The target is a beta/gamma crystallin 'Greek key' domain-containing protein from Actinomadura.

Target sequence: MKVLTGALALGCAAGVALGTATAASASVGDFTYRSGQKDFRLHNEADGPCHSLAEMGSRFKNLTGTTVELFSDKDCHGRHAYMEPHAGAAGAPEWAWSFRFLP

Starting antibody Fv, numbered sequentially along each chain: VH: EVQLVQSGAEVKKPGESLKISCKGSGYKFTLSDIGWVRQMPGKGLEWMGVIAPRTSKIRYSPSFQGQVTISADKSISTAYLQWSSLKASDTAMYYCARAKFGFRRGQSDFTMDVWGKGTTVTVSS VL: QSVLTQPPSASGTPGQRVTISCSGSSSNIGAEGVYWYQQLPGTAPKLFIYRNNQRPSGVPDRFSGSKSGTSASLAISGLRSEDEADYYCAAWDDSTDAAVFGTGTKVTVL

The predicted pose of the binder on its target:
């Protein structure tokens, strides 16, 4: 399943189609985690942008076709760990404060 | 079977440039980092820095910032340590090591679990 | 610039217990996991202890590590001639965002 982020969220017809070229490198599938008391699911997110968590993240699961880089600090700073494509929970750090999908 | 193979010994004069290499095999090179460690003759180990080959992100020890260049070419599973102008005080053994950070409850950590055999660099007039 | 302090040497006879101290600070040993490396003469270092007290596969159980506050210790029980080597502690230092090694301890088997 392939979903283009950003452009598709707006439901734009022709004009936003150019935005899909910038999101051509998007992860396919689900990345799930817990932050604070809430569970989150990111579906088909764009590669590159940093996701900073308001509360410490845990229980990371990578079901996307993209490597995820997770960080000890917000804003993708600090030390990192990698989760391979389709790894599920394999390689997940016990906690993280930010992450991004690597192109 | 996991190996880091370092380039051969170097004998140089002050002022010359040098680039030594560290090639990883037997594991997925881009899922681990490569650290560099200096050991001057008769002295202890000194951590120089680390590179993430996947992203080319580098951290230098404060003592080595601006003194050396760490780089990697992930397409050939190789990391590099480079000097633009060698000094006699650069005479040492240089090790590369496979490195990882860990995020566990109560602690984070930094591990160098597999080491190359080292590259001897001799800088003398 | 940061360094972990170790005694320069330690010795024992075969069968004895030898301990090696490693003194750091709140920004390294006080906050991070401690590692120990063995370096046999003329060879590359080898990881012997990780995360304070864990042994990689292949390291004898007579090697043990511990940590308290800003200090760590490596103990070698049942000392053998093949344990004669240099031993280094190490940790990440949060204040410098870099790893730091100890000054090293030469263990001699008498």
């Amino acid at each position: 399943m392939k979903v283009l982020t950003g452009a598709l969220a707006l439901g734009c017809a022709a004009g936003v189609a150019l935005g899909t070229a910038t999101a051509a490198s998007a992860s396919v599938g689900d990345f799930t985690y817990r932050s604070g008391q809430k569970d989150f699911r990111l579906h088909n997110e764009a590669d590159g942008p940093c996701h900073s968590l308001a509360e410490m993240g845990s229980r990371f699961k990578n079901l996307t076709g993209t490597t995820v880089e997770l960080f000890s600090d917000k804003d993708c700073h600090g030390r990192h760990a990698y989760m391979e494509p389709h790894a599920g929970a394999a390689g997940a750090p016990e906690w993280a404060w930010s992450f991004r999908f690597l192109p | 079977e996991v190996q880091l193979v370092q380039s051969g010994a170097e004998v140089k004069k002050p002022g010359e440039s040098l680039k030594i290499s560290c090639k990883g095999s037997g594991y997925k090179f881009t899922l681990s980092d490569i650290g560099w460690v200096r050991q001057m003759p008769g002295k202890g180990l000194e951590w120089m820095g680390v590179i993430a080959p996947r992203t080319s992100k580098i951290r230098y020890s404060p003592s080595f910032q601006g003194q050396v260049t760490i780089s990697a070419d992930k397409s050939i599973s190789t990391a590099y340590l480079q000097w633009s102008s060698l000094k006699a005080s650069d005479t040492a053994m240089y090790y590369c090591a496979r490195a990882k950070f860990g995020f566990r409850r109560g602690q984070s950590d930094f591990t160098m679990d597999v080491w190359g055999k080292g590259t001897t660099v001799t800088v003398s007039s | 610039q940061s360094v972990l302090t170790q005694p320069p040497s330690a010795s024992g006879t075969p069968g004895q217990r030898v301990t090696i101290s490693c003194s750091g600070s709140s920004s390294n040993i006080g906050a991070e996991g401690v590692y120990w490396y063995q370096q046999l003469p003329g060879t590359a270092p080898k990881l012997f202890i990780y995360r304070n007290n864990q042994r990689p596969s292949g390291v004898p159980d007579r090697f043990s590590g511990s940590k308290s506050g800003t200090s760590a210790s490596l103990a070698i029980s049942g000392l053998r001639s093949e344990d004669e080597a240099d031993y280094y502690c190490a940790a990440w230092d949060d204040s410098t965002d870099a790893a730091v090694f100890g000054t090293g301890t030469k263990v001699t088997v008498l």

All structures and changes in binding described here are predictions, not measurements.

## Trial 1: heavy F103Y and R105Y

Following heavy F103Y and R105Y, both in CDR-H3, the antibody is predicted to bind far less tightly than the starting design, which remains the incumbent. Heavy F103 nestles among target F71, S72, R79, H80, A81, P93 and W95, and both replaced residues hydrogen-bond to target E94 through their backbones. The variant cannot be placed reliably on the target. An added hydroxyl may fit poorly around heavy 103, although neither replacement is tested alone.

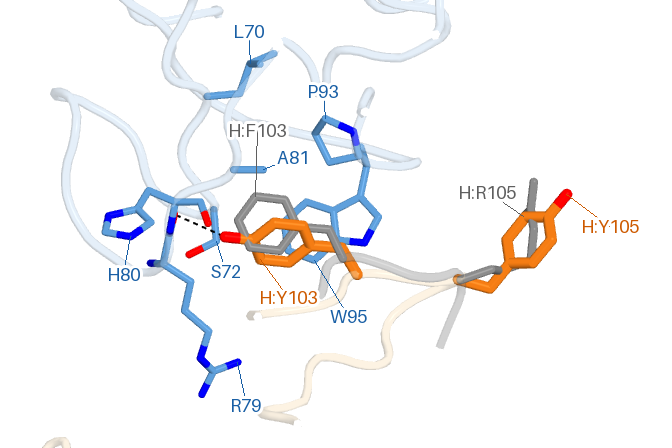
Heavy F103Y and R105Y, with old side chains in gray, new ones in orange, and target residues including R79, H80, P93 and W95 in blue. Each close-up shows one of several predicted models, with close polar atoms joined by dashes; some don't hold up in repeat predictions, and the text doesn't count them.

## Trial 2: heavy D109Q and light D94N

With heavy D109Q and light D94N introduced, predicted affinity holds about steady, and the incumbent stays. Heavy 109, in CDR-H3, has no persistent target contact in either form. Light 94, in CDR-L3, trades its salt bridge with target R79 for a hydrogen bond, suggesting that a neutral polar group of similar size can stand in for the charge.

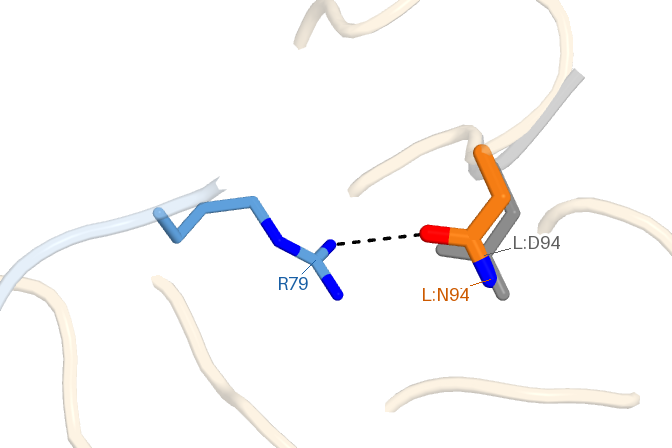
Light D94N beside target R79.

## Trial 3: heavy R54W and light W92E

The result of heavy R54W and light W92E is much poorer predicted binding. In the incumbent, heavy R54 of CDR-H2 hydrogen-bonds to target T67 and rests against target L102, while light W92 of CDR-L3 lies against target R79. No dependable complex emerges for the variant. Glutamate complements arginine in charge but lacks the broad face of tryptophan, which may matter here, as may the new bulk at heavy 54.

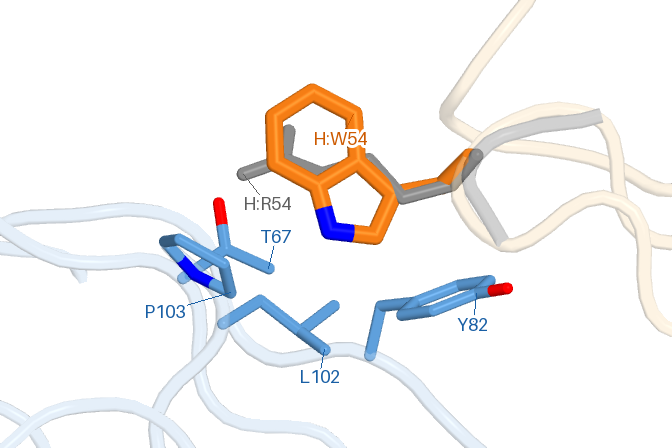
Heavy R54W, laid onto the earlier design's pose, with target T67, Y82, L102 and P103.

## Trial 4: heavy F103P and S108A

With heavy F103P and S108A installed, the design is expected to prove a far inferior binder. Its placement is uncertain, but the chemistry removed from CDR-H3 suggests why it suffers. Proline has neither the aromatic ring of heavy F103 nor a backbone NH, and could disturb the main-chain pairing with target E94. Alanine lacks the hydroxyl through which heavy S108 bonds to target R79.

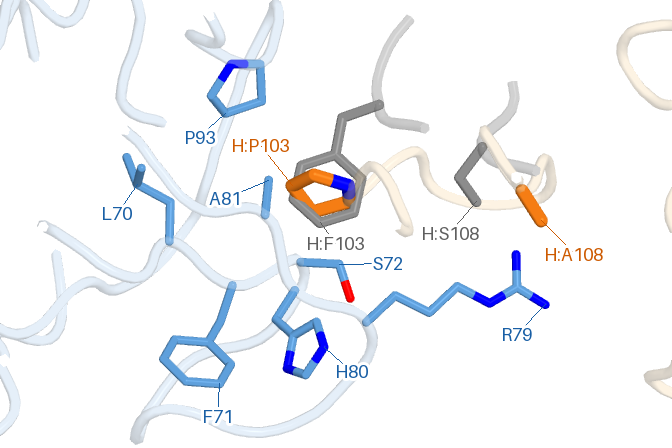
Heavy F103P and S108A among target residues including F71, S72, R79, H80 and P93.

## Trial 5: heavy L31F and light D94Y

Heavy L31F with light D94Y leaves the modelled hold on the target much looser than the incumbent's. Heavy L31, in CDR-H1, sits against target Y82 and E84, and light D94 pairs with target R79. The new contacts cannot be established. Since trial 2 tolerates a neutral residue at light 94, aromatic bulk at one or both sites seems a likelier cause than lost charge alone.

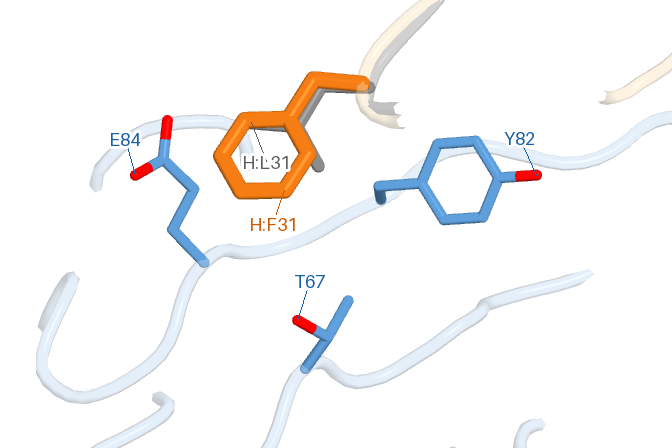
Heavy L31F, superimposed on the earlier design's pose, with target T67, Y82 and E84.

## Trial 6: heavy L31Y and T55A

The antibody is modified through heavy L31Y and T55A, and its computed affinity falls sharply. Heavy T55, in CDR-H2, only grazes target E69, R100 and L102, whereas heavy L31 leans directly on target Y82 and E84. The variant yields no trustworthy structure, but the parallel with trial 5 suggests that a ring suits heavy 31 poorly.

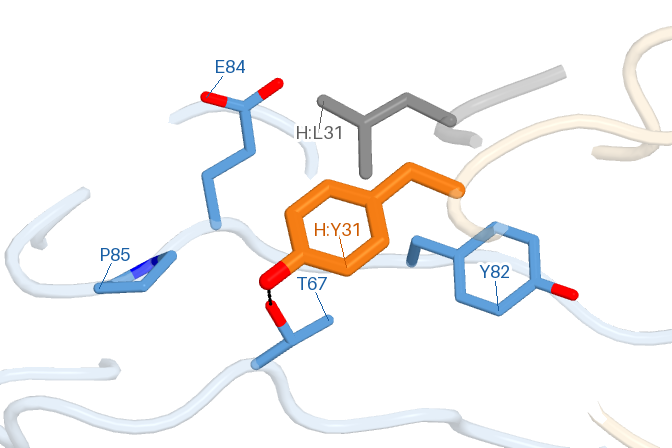
Heavy L31Y near target T67, Y82, E84 and P85.

## Trial 7: heavy R105E and F110Y

Following heavy R105E and F110Y, the antibody is predicted to bind more tightly, and both CDR-H3 replacements pass into a new incumbent. Heavy 105 keeps its backbone hydrogen bond to target E94 despite the charge reversal, as a main-chain interaction can. Heavy 110 makes no lasting target contact before or after. The contacts do not explain the gain.

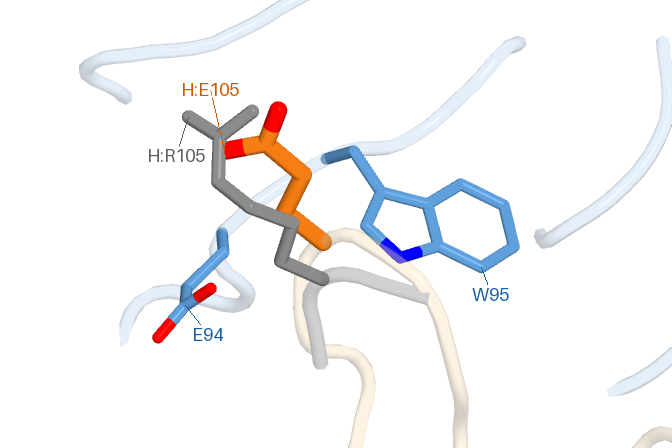
Heavy R105E beside target E94 and W95.

## Trial 8: heavy R59S and S108E

With heavy R59S and S108E introduced, predicted affinity drops steeply. Heavy R59, in CDR-H2, hydrogen-bonds to the backbone of target G78 and lies along target R79, to which heavy S108 also bonds. The variant's binding mode is unresolved. Serine is probably too short to reach target G78, and glutamate, though opposite in charge to target R79, may crowd the space at heavy 108.

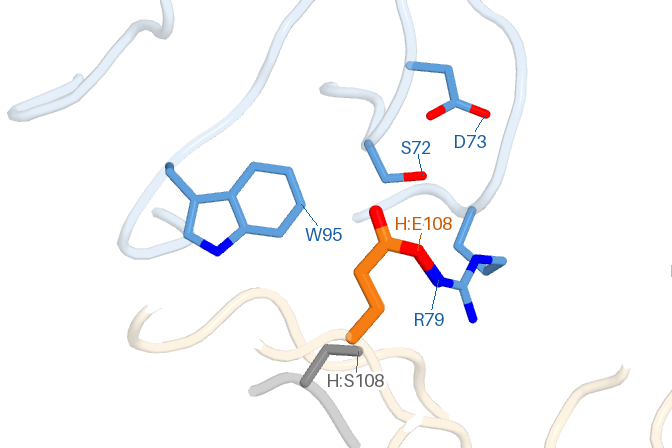
Heavy S108E with target S72, D73, R79 and W95.

## Trial 9: heavy R59D and F101V

For heavy R59D and F101V, the prediction is much poorer binding, with no settled arrangement of the complex. Aspartate cannot donate the hydrogen bond that heavy R59 offers the backbone of target G78. Valine removes the CDR-H3 ring that heavy F101 presses against target R79. Either loss could account for the result.

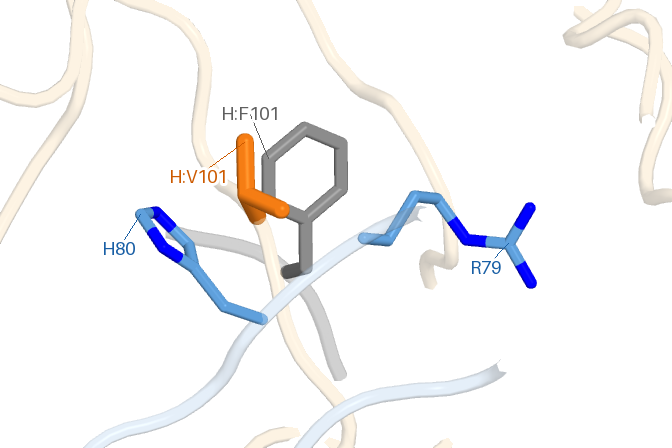
Heavy F101V next to target R79 and H80.

## Trial 10: heavy L31I and D33A

With heavy L31I and D33A installed, the design is modelled as a far weaker binder. Heavy D33, in CDR-H1, touches and hydrogen-bonds to H80 on a target strand, and alanine has no side-chain group to keep that bond. Isoleucine preserves hydrophobicity but branches closer to the backbone, which might alter the fit against target Y82 and E84. The variant's geometry is too uncertain to check either idea.

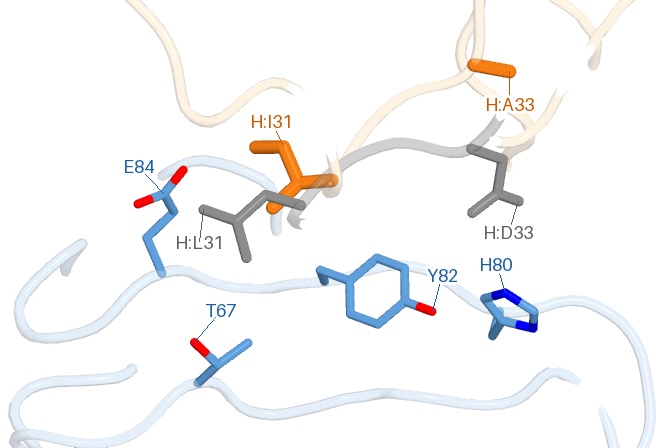
Heavy L31I and D33A with target T67, H80, Y82 and E84.

## Trial 11: heavy F101L and F103Y

Heavy F101L with F103Y leaves the predicted grip on the target far looser, and the antibody's position ill defined. Leucine gives up the flat face that heavy F101 presents to target R79, while tyrosine again brings a hydroxyl to the site lined by target A81, P93 and W95. Heavy F103Y has now fared badly with different partners, which casts suspicion on it without isolating it.

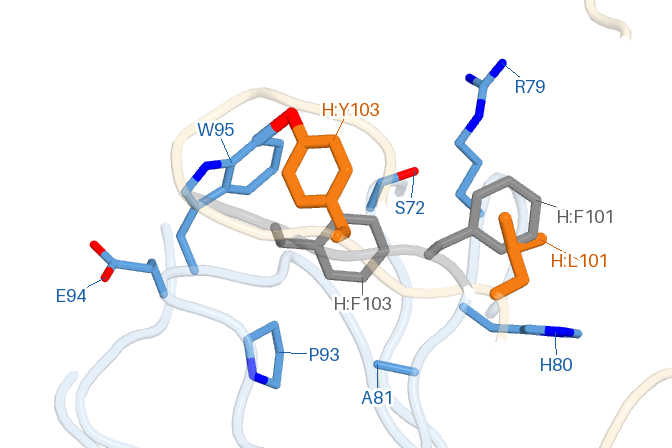
Heavy F103Y and F101L amid target residues including R79, H80, A81, P93 and W95.

## Trial 12: heavy D33S and R59Y

The incumbent is altered through heavy D33S and R59Y, and its computed affinity falls a long way. The original residues hydrogen-bond to target H80 and the backbone of target G78, respectively, and no reliable contacts can be assigned to their successors. Both new side chains can form hydrogen bonds, so reach, direction or charge probably matters at one site at least.

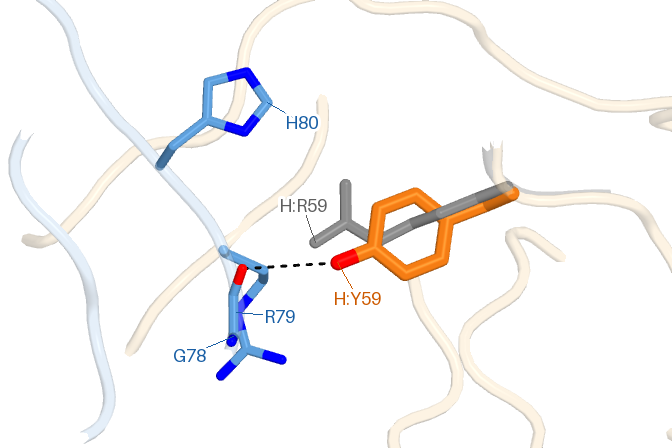
Heavy R59Y alongside target G78, R79 and H80.

## Trial 13: heavy R104Y and Q107M

Following heavy R104Y and Q107M in CDR-H3, the antibody is expected to bind more tightly, and it becomes the incumbent. Heavy 104 loses its salt bridge with target E94 but still rests against that residue. Heavy 107, which only brushed target W95, now hydrogen-bonds to it through the backbone, while heavy F103 loses contact with target A81. A small resettling of the loop may outweigh these losses, though neither replacement can be credited alone.

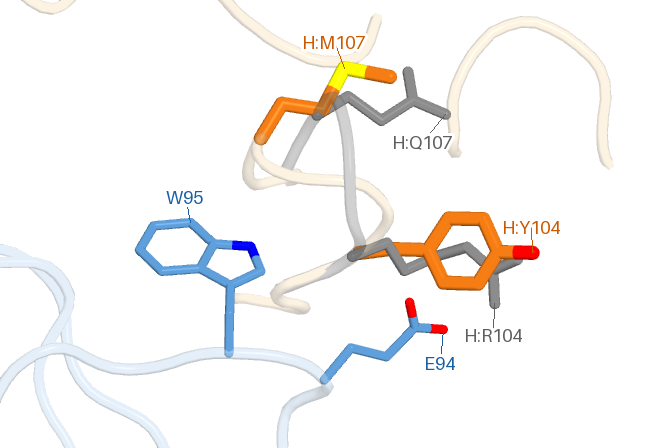
Heavy R104Y and Q107M with target E94 and W95.

## Trial 14: heavy L31W and F101Y

With heavy L31W and F101Y introduced, modelled affinity declines greatly, and no convincing complex is found. Tryptophan is much larger than the leucine that meets target Y82 and E84, and the outcome matches those for the other aromatics at heavy 31. The hydroxyl added at heavy 101 could also upset that ring's contact with target R79.

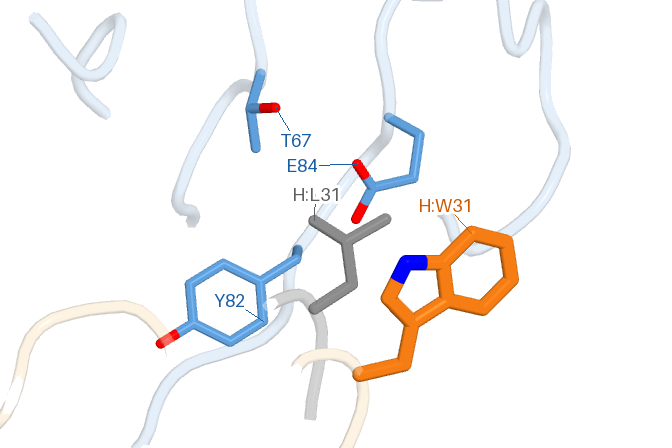
Heavy L31W near target T67, Y82 and E84.

## Trial 15: heavy D33R and R59K

Heavy D33R and R59K give much poorer predicted binding, with the variant's orientation left in doubt. A long cation displaces the short acidic partner of target H80, a plausible source of harm. Lysine retains the charge of heavy R59 but is shorter and lacks its planar guanidinium group, so it may miss the backbone of target G78.

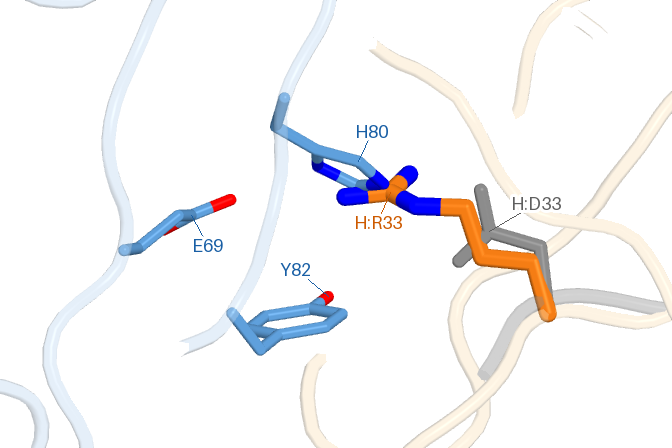
Heavy D33R, overlaid on the earlier design's pose, with target E69, H80 and Y82.

## Trial 16: heavy Y104V and light D94Q

With heavy Y104V and light D94Q installed, the design is predicted to be an inferior binder. Heavy V104 still contacts target E94, but the salt bridge from light 94 to target R79 dwindles to a glancing touch. Glutamine, longer than the asparagine of trial 2, may position its amide poorly. Heavy E105 also comes close to the like-charged target E94, a possible further cost, although heavy F103 regains contact with target A81.

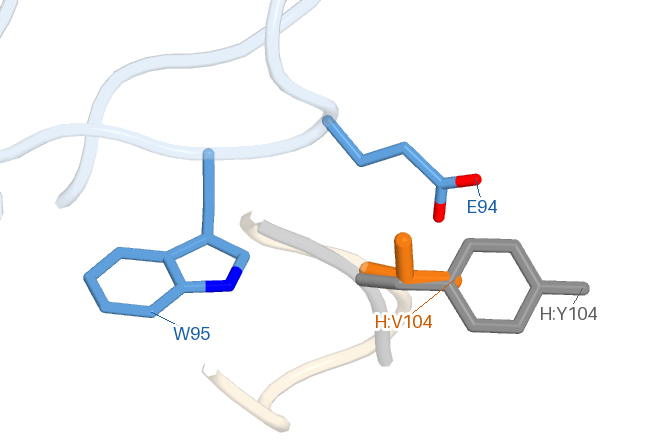
Heavy Y104V beside target E94 and W95.

## Trial 17: heavy R54Y and light E32D

Heavy R54Y with light E32D leaves the predicted hold on the target tighter, and both replacements are kept. In the incumbent, heavy R54 touches target L102 and hydrogen-bonds to target T67 and the backbone of target L102 and P103. Tyrosine retains the bond to target P103 and lies against target T67, Y82 and L102. Light 32, in CDR-L1, preserves its salt bridge with target R79, while heavy Y104 loses contact with target E94. Broader packing at heavy 54 is a plausible source of the gain, but the shorter acid may contribute.

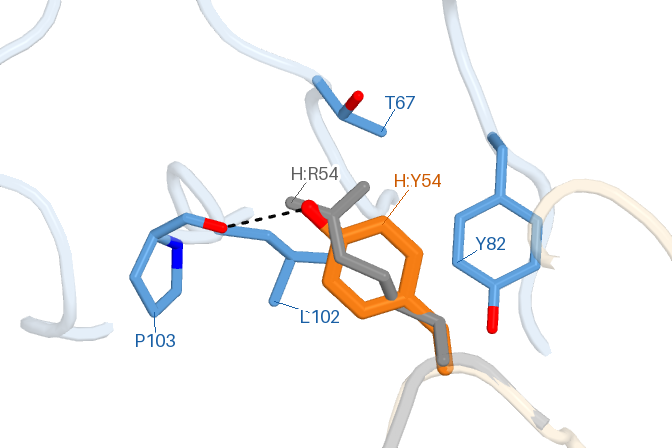
Heavy R54Y with target T67, Y82, L102 and P103.

## The final design

The best design is that of trial 17, which is predicted to bind far better than the start. It carries heavy R54Y, R104Y, R105E, Q107M and F110Y, together with light E32D.

Final sequence: VH: EVQLVQSGAEVKKPGESLKISCKGSGYKFTLSDIGWVRQMPGKGLEWMGVIAPYTSKIRYSPSFQGQVTISADKSISTAYLQWSSLKASDTAMYYCARAKFGFYEGMSDYTMDVWGKGTTVTVSS VL: QSVLTQPPSASGTPGQRVTISCSGSSSNIGADGVYWYQQLPGTAPKLFIYRNNQRPSGVPDRFSGSKSGTSASLAISGLRSEDEADYYCAAWDDSTDAAVFGTGTKVTVL

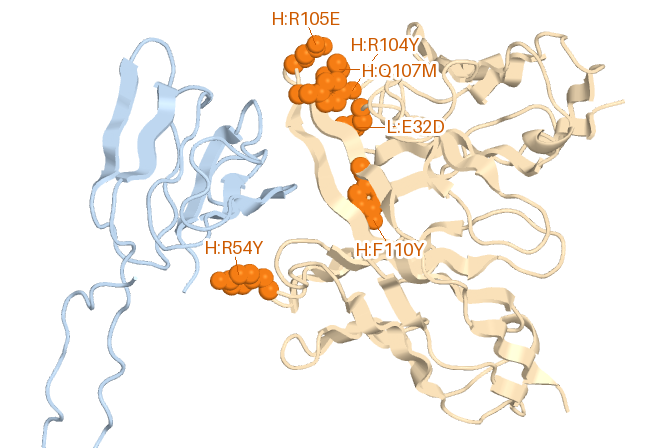
The whole final complex, with the target in pale blue, the antibody in pale orange, and side chains that differ from the start as orange spheres.

Because every trial pairs its replacements, preferences at single positions are inferences. The predictions favor surrounding target R79 with aromatic faces at heavy F101 and light W92, a small hydroxyl at heavy S108, and acids at light 32 and 94, with asparagine tolerated at the latter. They favor phenylalanine at heavy 103, seated between the target strand bearing H80 and the target loop bearing P93 and W95. Heavy D33 and R59 are best kept for their hydrogen bonds to target H80 and G78, and heavy L31 for its fit against target Y82 and E84.

There appears to be more freedom at heavy 54, where tyrosine combines packing with a hydrogen bond, and at heavy 104, 105 and 107, a stretch that ultimately holds target E94 and W95 through its backbone and needs neither original arginine. The predictions argue against aromatic bulk at heavy 31, against shrinking or hydroxylating the rings at heavy 101 and 103, and against trading a well-fitted neighbor of target R79 for glutamate on the grounds of charge alone.